# Shaping a minibinder for flagellar FliJ

FliJ is a largely helical component of the bacterial flagellar export apparatus. The site considered here runs along its helices and a short connecting loop, mixing charged, aromatic and aliphatic side chains.

Target sequence: MADLDPLIRFRKHTVDEKQKILSQLYRDAENLERQRQAIIDKMEREKKLAEEMNAPEALTYLGRYLEGARKKVKIYDAAIKKIEIRIVAAQEDIREAFAEQKKVEITQANRKAEEKKARDHKDDQEMDDIALDGFRRKKDE

Starting minibinder, 77 residues: SSEEKKKKRAKKRAKIVAKVKALQAQIEAIEAKGGKSPKAKKTIKELRAAKQKLLAQMLAIPMEEDDDDKFVRRILS

This is the structural model for those sequences.
């Protein structure tokens, strides 16, 4: 009986879809790290520019910029932590989905083994019946 | 688009920065030549006023939220 094949295919598809979700989370984390670093790099460039301008007014601009940039870095830190938590959860979700797939596969393998045993037993009886029917047919013939 | 607005603001800022650097170089040149005469002090005062005006224009350029900020806020929401 192949009544579990569609379920196995569905479970494999579910694992695949969850793996795609995890891959996107990794890409999101990588993007966030890159963007965070770009902010830090620009903070350094703005500090150097303020030094080059050598003016109190440039220090006012720098202070305004650094305050905003530090707030952005903190926001990125929070988002990265959130993505890391989601990655851990997605990894566990995949493990659970894969375990469910394996349970169905094992169940089907066991059912196929039992069906084969039943067919072999029936075939053995059918061979015995053919031999007996051949004996009876000769008598009637 | 958000990227086009960032480019325009960056270009506007860069023009102002270049003018400020030129004014600062002029001030430094006068100061290197002694810069203590009444005419030199008046010229330096005028150059500093021009520099302050340009820096005020730079401070008026908005710090705009971009698409990256929207992505981050969506993750946090």

Every structure and outcome here is a computed prediction, with no laboratory measurement behind it. Each mutant is made from the baseline, the best design so far, and compared with it. Residues belong to the binder unless marked as FliJ's or the target's.

## The helices facing target Tyr61 and Tyr76

How is the R13Y mutant predicted to fare against the starting baseline?

It fares worse. In helix 1, Arg13 forms a salt bridge with target Glu46 and both hydrogen-bonds to and lies against target Tyr61. The mutant has no reliable pose, but removing a positive charge beside a glutamate is a plausible cost.

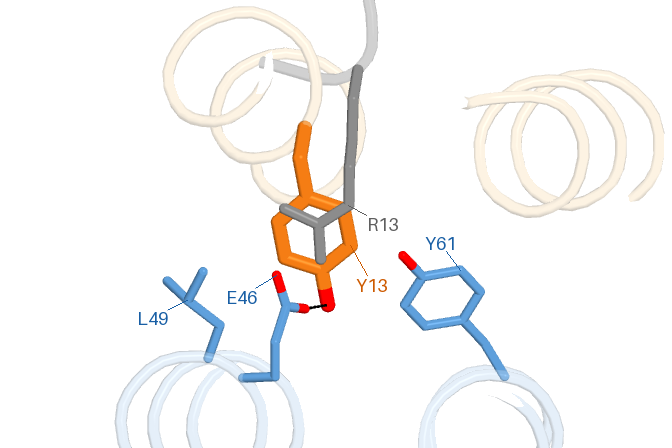
R13Y near target Glu46, Leu49 and Tyr61, with the old side chain gray, the new one orange and target residues blue. Here and below, any dashes link polar atoms that lie close in one sampled model; the description keeps to bonds found in a majority of the models.

Does V17Y/Q52K make the modelled binder stickier?

No, less sticky. Val17 rests on target Leu49, while Gln52 in helix 2 hydrogen-bonds to target Glu57. Tyrosine may be too bulky for valine's place, but the mutant's placement is uncertain and neither replacement is isolated.

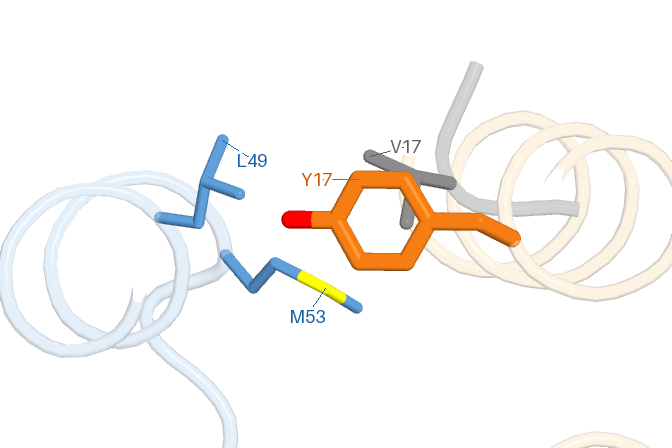
V17Y beside target Leu49 and Met53.

True or false: L59F/V72A weakens predicted binding.

False: predicted binding strengthens, and this becomes the baseline. Leu59 in helix 2 touches target Tyr61 and Arg64; in a shifted pose, Phe59 meets target Glu46, Ala50, Tyr61 and Leu62. In helix 3, Ala72 keeps valine's contact with target Tyr76 but gives up target Ile75. The larger ring may fill the surface better, although either replacement could be responsible.

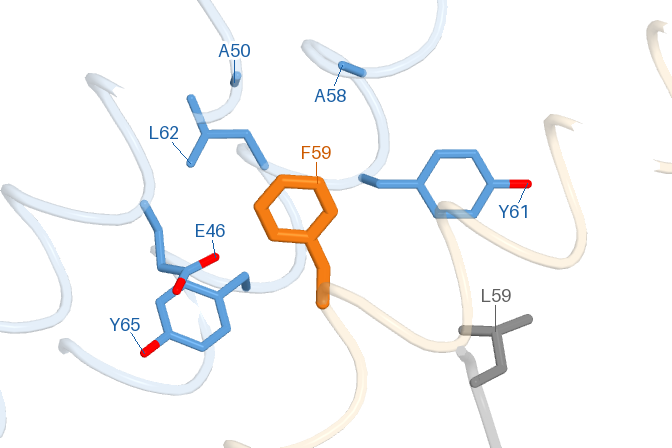
L59F among target Glu46, Ala50, Tyr61 and Leu62, with the old binder laid onto the new pose.

Is D69S/A72E expected to bind better, worse or the same as the baseline?

Worse. Asp69 forms a salt bridge with target Lys72 and hydrogen-bonds to target Tyr76, on which Ala72 rests. No dependable pose emerges, but serine cannot keep the charge pair, and glutamate may sit poorly against the ring.

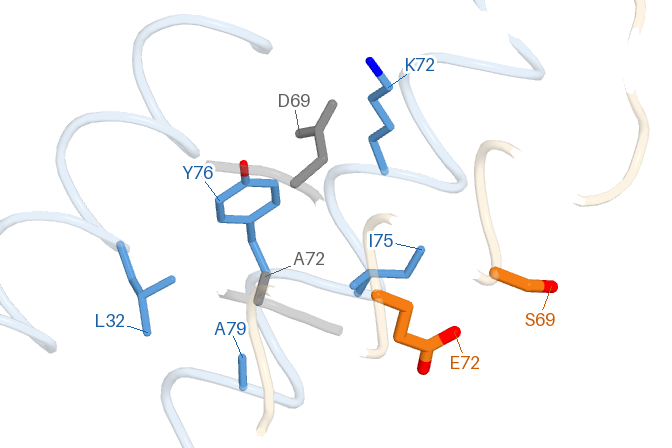
D69S/A72E near target Lys72 and Tyr76, laid onto the earlier pose.

How does L55V/D69N/R73E/S77A fare in the prediction?

It fares worse. Leu55 nestles among target Met53, Glu57, Ala58 and Tyr61; Arg73 leans on target Ile75, and Ser77 only grazes target Lys82. The new contacts are unknown. Shortening Leu55 and again removing Asp69's charge are both reasonable suspects.

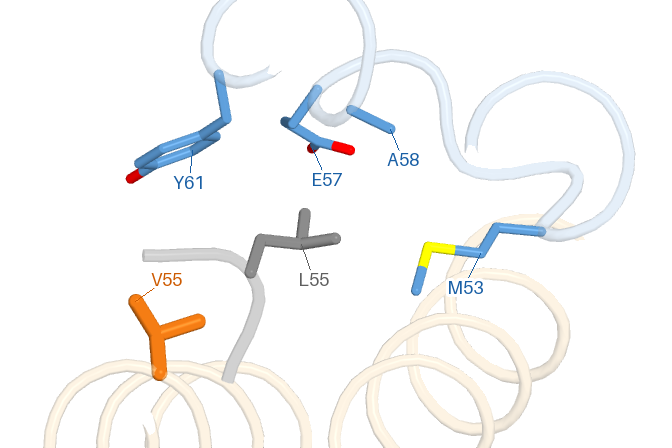
L55V among target Met53, Glu57, Ala58 and Tyr61, laid onto the earlier pose.

## Around target Lys42, Glu46 and Gln35

Is P62N predicted to make the binder stickier?

Yes, much stickier, and it joins the baseline. Pro62 in helix 2 merely brushes target Tyr65 and Lys72. Asn62 settles against target Tyr65 and hydrogen-bonds to target Lys42 and Glu46. An amide both donates and accepts hydrogen bonds, which probably suits these opposite charges. Removing proline may also ease the backbone.

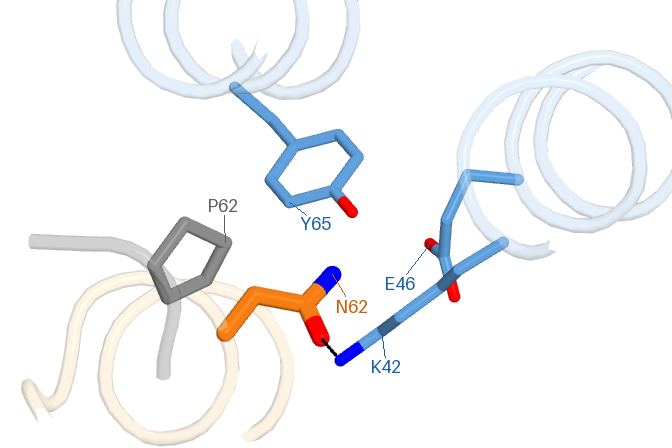
P62N near target Lys42, Glu46 and Tyr65, with the old binder laid onto the new pose.

True or false: V20I/N62L/D66E/D68L lowers predicted affinity.

True. Ile20 touches target Met53 as valine does, and loop position 66 goes from a faint contact to none that lasts. Leu62 trades asparagine's hydrogen bonds for packing, while Leu68 loses aspartate's hydrogen bond to target Asn31. These polar losses seem the likeliest causes.

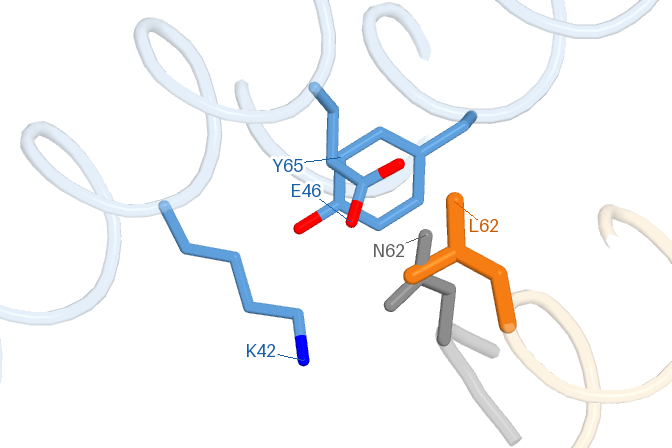
N62L beside target Lys42, Glu46 and Tyr65.

Is modelled binding better, worse or the same with K6N/R73Y?

Far worse. Lys6 hydrogen-bonds to target Gln35, a link the shorter Asn6 loses. Tyr73 keeps arginine's contact with target Ile75. Elsewhere, Arg13 loses its salt bridge and Asn62 its bond to target Lys42, so the damage may be partly indirect.

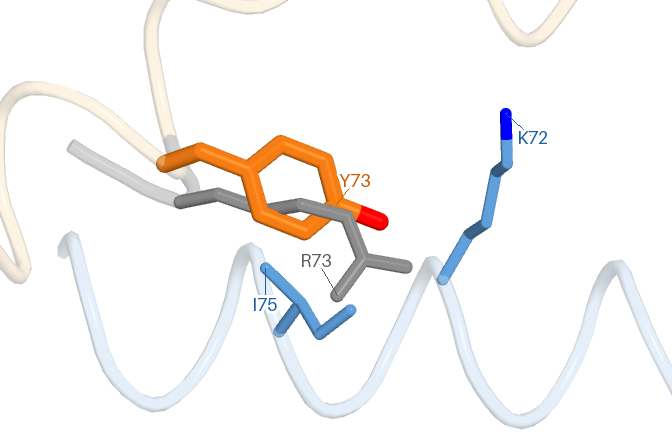
R73Y beside target Lys72 and Ile75.

How is N62W/R73W expected to fare against the baseline?

It fares far worse. Trp73 still touches target Ile75. Trp62 hydrogen-bonds to target Glu46 and spreads over target Tyr61, Leu62 and Tyr65, but lacks asparagine's bond to target Lys42. That loss may outweigh the added packing, though removing Arg73 could also matter.

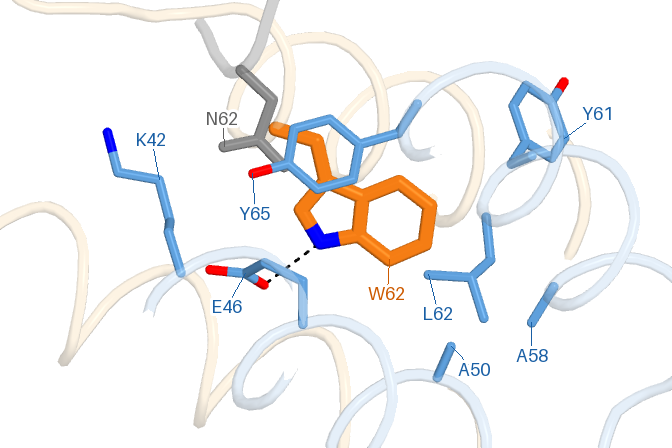
N62W among target Lys42, Glu46, Tyr61, Leu62 and Tyr65.

Does E3D make the binder stickier in the prediction?

No, less sticky. Glu3, early in helix 1, hydrogen-bonds to target Gln35, whereas Asp3 finds no lasting partner. The charge is unchanged, so the side chain is probably just too short.

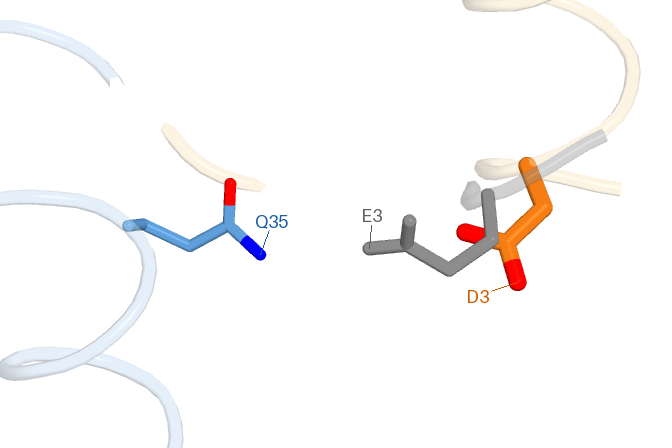
E3D near target Gln35.

## Helix 3 and its neighbors

True or false: L76Y weakens computed binding.

True. Leu76 lies against target Ile75, Ala78 and Ala79. Tyr76 keeps the backbone hydrogen bond to target Lys82 but loses target Ala79. A branched aliphatic side chain apparently fits this patch better than a flat ring.

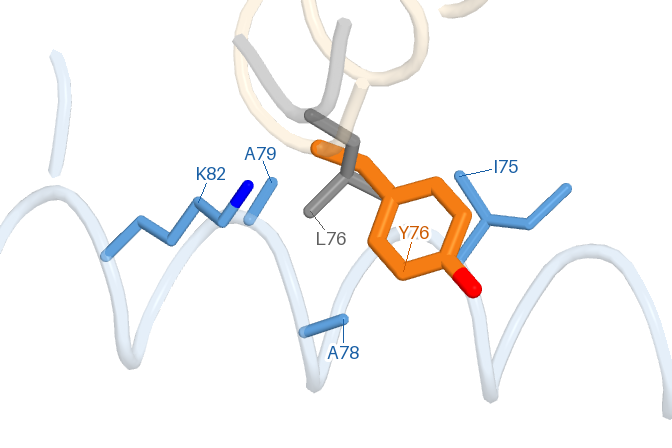
L76Y beside target Ile75, Ala78, Ala79 and Lys82.

Is K6M/L55Y/R73Q/I75T predicted to bind better, worse or the same?

Far worse, and it cannot be placed with confidence. Methionine lacks the amine Lys6 offers target Gln35, tyrosine may crowd Leu55's niche, and glutamine removes Arg73's charge. Threonine offers less nonpolar surface where binder Ile75 meets target Ala79, Lys82 and Ile83. Any of these could contribute.

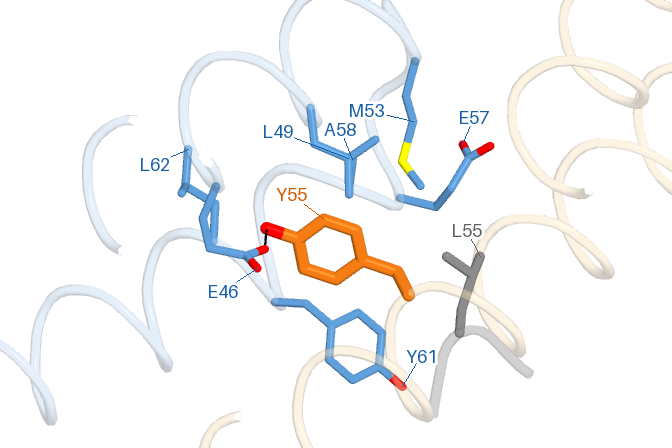
L55Y among target Met53, Glu57, Ala58 and Tyr61.

How does D68L alone fare when modelled?

It fares far worse. Asp68 hydrogen-bonds to target Asn31 and, through a backbone link, target Tyr76. Leu68 only lies against target Asn31, Leu32, Gln35 and Tyr76, suggesting that this amide-rich patch needs a polar partner. The contacts do not explain why the earlier mutant containing D68L suffers less.

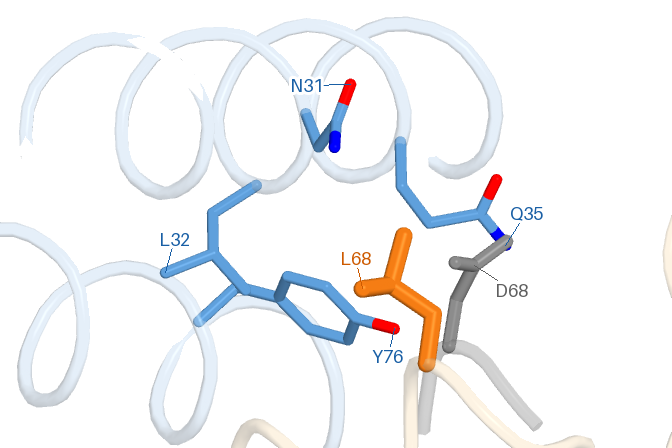
D68L among target Asn31, Leu32, Gln35 and Tyr76.

## Around the target's loop and Arg64

Is K21F/K51I/A56D/M63F expected to make the binder stickier?

Yes, stickier, and it becomes the baseline. Phe21 exchanges lysine's salt bridge with target Glu52 for packing across target Leu49, Glu52 and Met53. Ile51 gives up lysine's hydrogen bonds to the target backbone and rests on target Glu57. Ala56 and Met63 hardly reach FliJ, whereas Asp56 forms a salt bridge with target Arg64 and Phe63 covers target Tyr65, Gly68 and Ala69, where small residues plausibly leave room for a ring. No single replacement can take the credit.

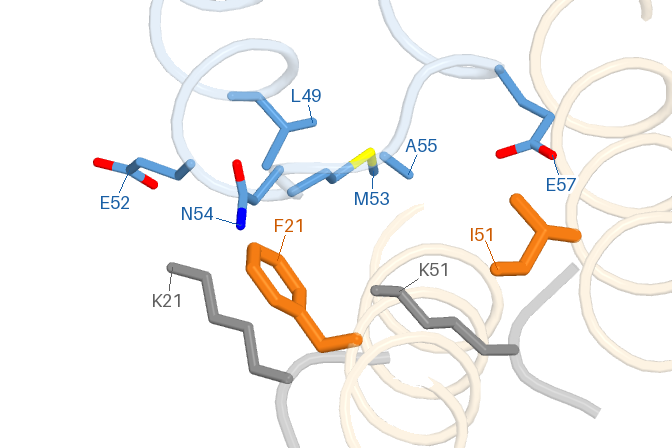
K21F/K51I near target Leu49, Glu52, Met53 and Glu57.

True or false: F59E/F63H/D69Q/A72Y reduces predicted affinity.

True, and by a large margin, with no trustworthy pose. Phe59 now lies on target Tyr61, Arg64 and Tyr65, with Phe63 also on target Tyr65, so more polar replacements probably spoil that packing. Gln69 cannot form aspartate's salt bridge, and Tyr72 may crowd target Tyr76. The effects cannot be separated.

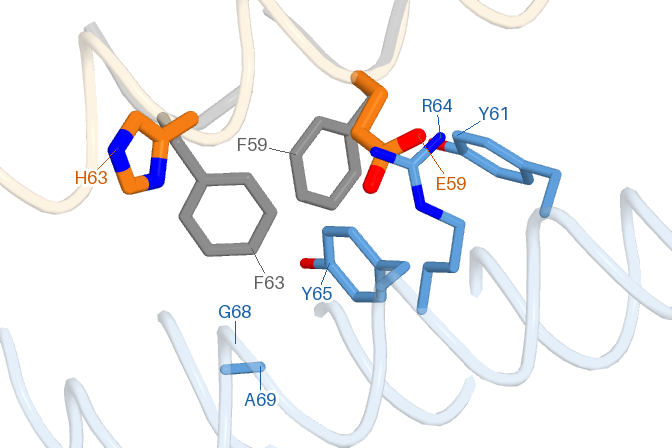
F59E/F63H near target Tyr61, Arg64, Tyr65, Gly68 and Ala69, laid onto the earlier pose.

Is computed binding better, worse or the same with Q52K/Q57E?

About the same, so the baseline stays. Position 52 only skims target Glu57 with either side chain, and binder position 57 has no steady partner before or after. This hints that V17Y causes the trouble in V17Y/Q52K, although the baselines differ.

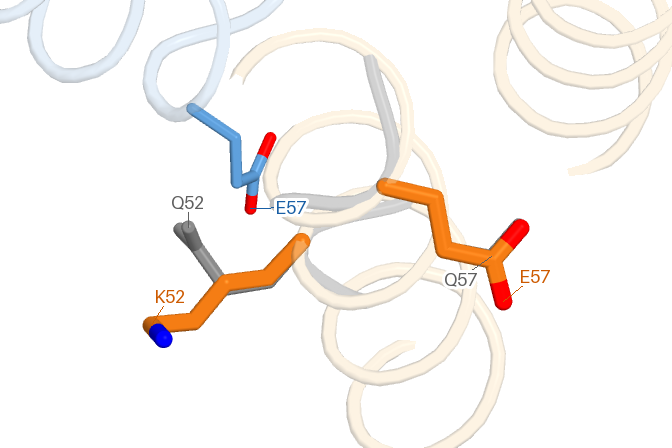
Q52K/Q57E near target Glu57.

## The whole interface

The best design carries K21F/K51I/A56D/L59F/P62N/M63F/V72A. It is predicted to bind far better than the start, with a confidently modelled interface.

Final sequence: SSEEKKKKRAKKRAKIVAKVFALQAQIEAIEAKGGKSPKAKKTIKELRAAIQKLLDQMFAINFEEDDDDKFARRILS

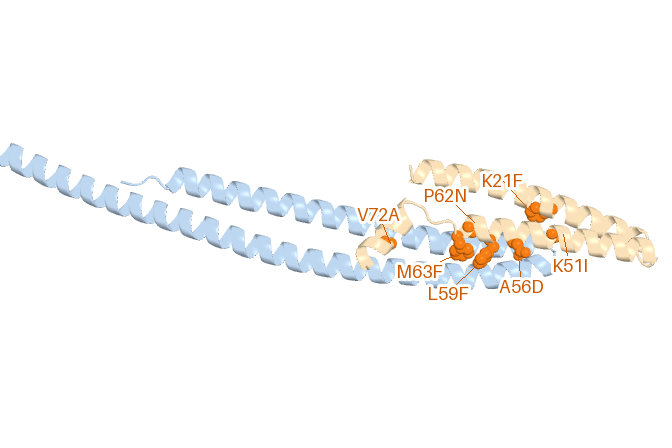
The final complex, with the target pale blue, the binder pale orange and side chains that differ from the start as orange spheres.

The predictions favor a hydrophobic face interspersed with well-placed polar groups. Val17, Val20 and Phe21 cover the patch at target Leu49 and Met53, while Leu55, Phe59 and Phe63 cover the one at target Tyr61 and Tyr65. In helix 3, small Ala72 rests on target Tyr76, and the binder's aliphatic Ile75 and Leu76 flank target Ala79.

Single replacements give the clearest support for a compact amide at 62, aspartate at 68, glutamate's reach at 3 and leucine at 76. The favored design also pairs Arg13, Asp56 and Asp69 with target Glu46, Arg64 and Lys72, respectively. Keeping Lys6 and Arg73 looks prudent, although they are only ever replaced in combinations.

The predictions disfavor trading the hydrogen bonds at 62 and 68 for bulk, removing the charge at 13 or 69, placing tyrosine at 76 and, less certainly, making the aromatic center polar.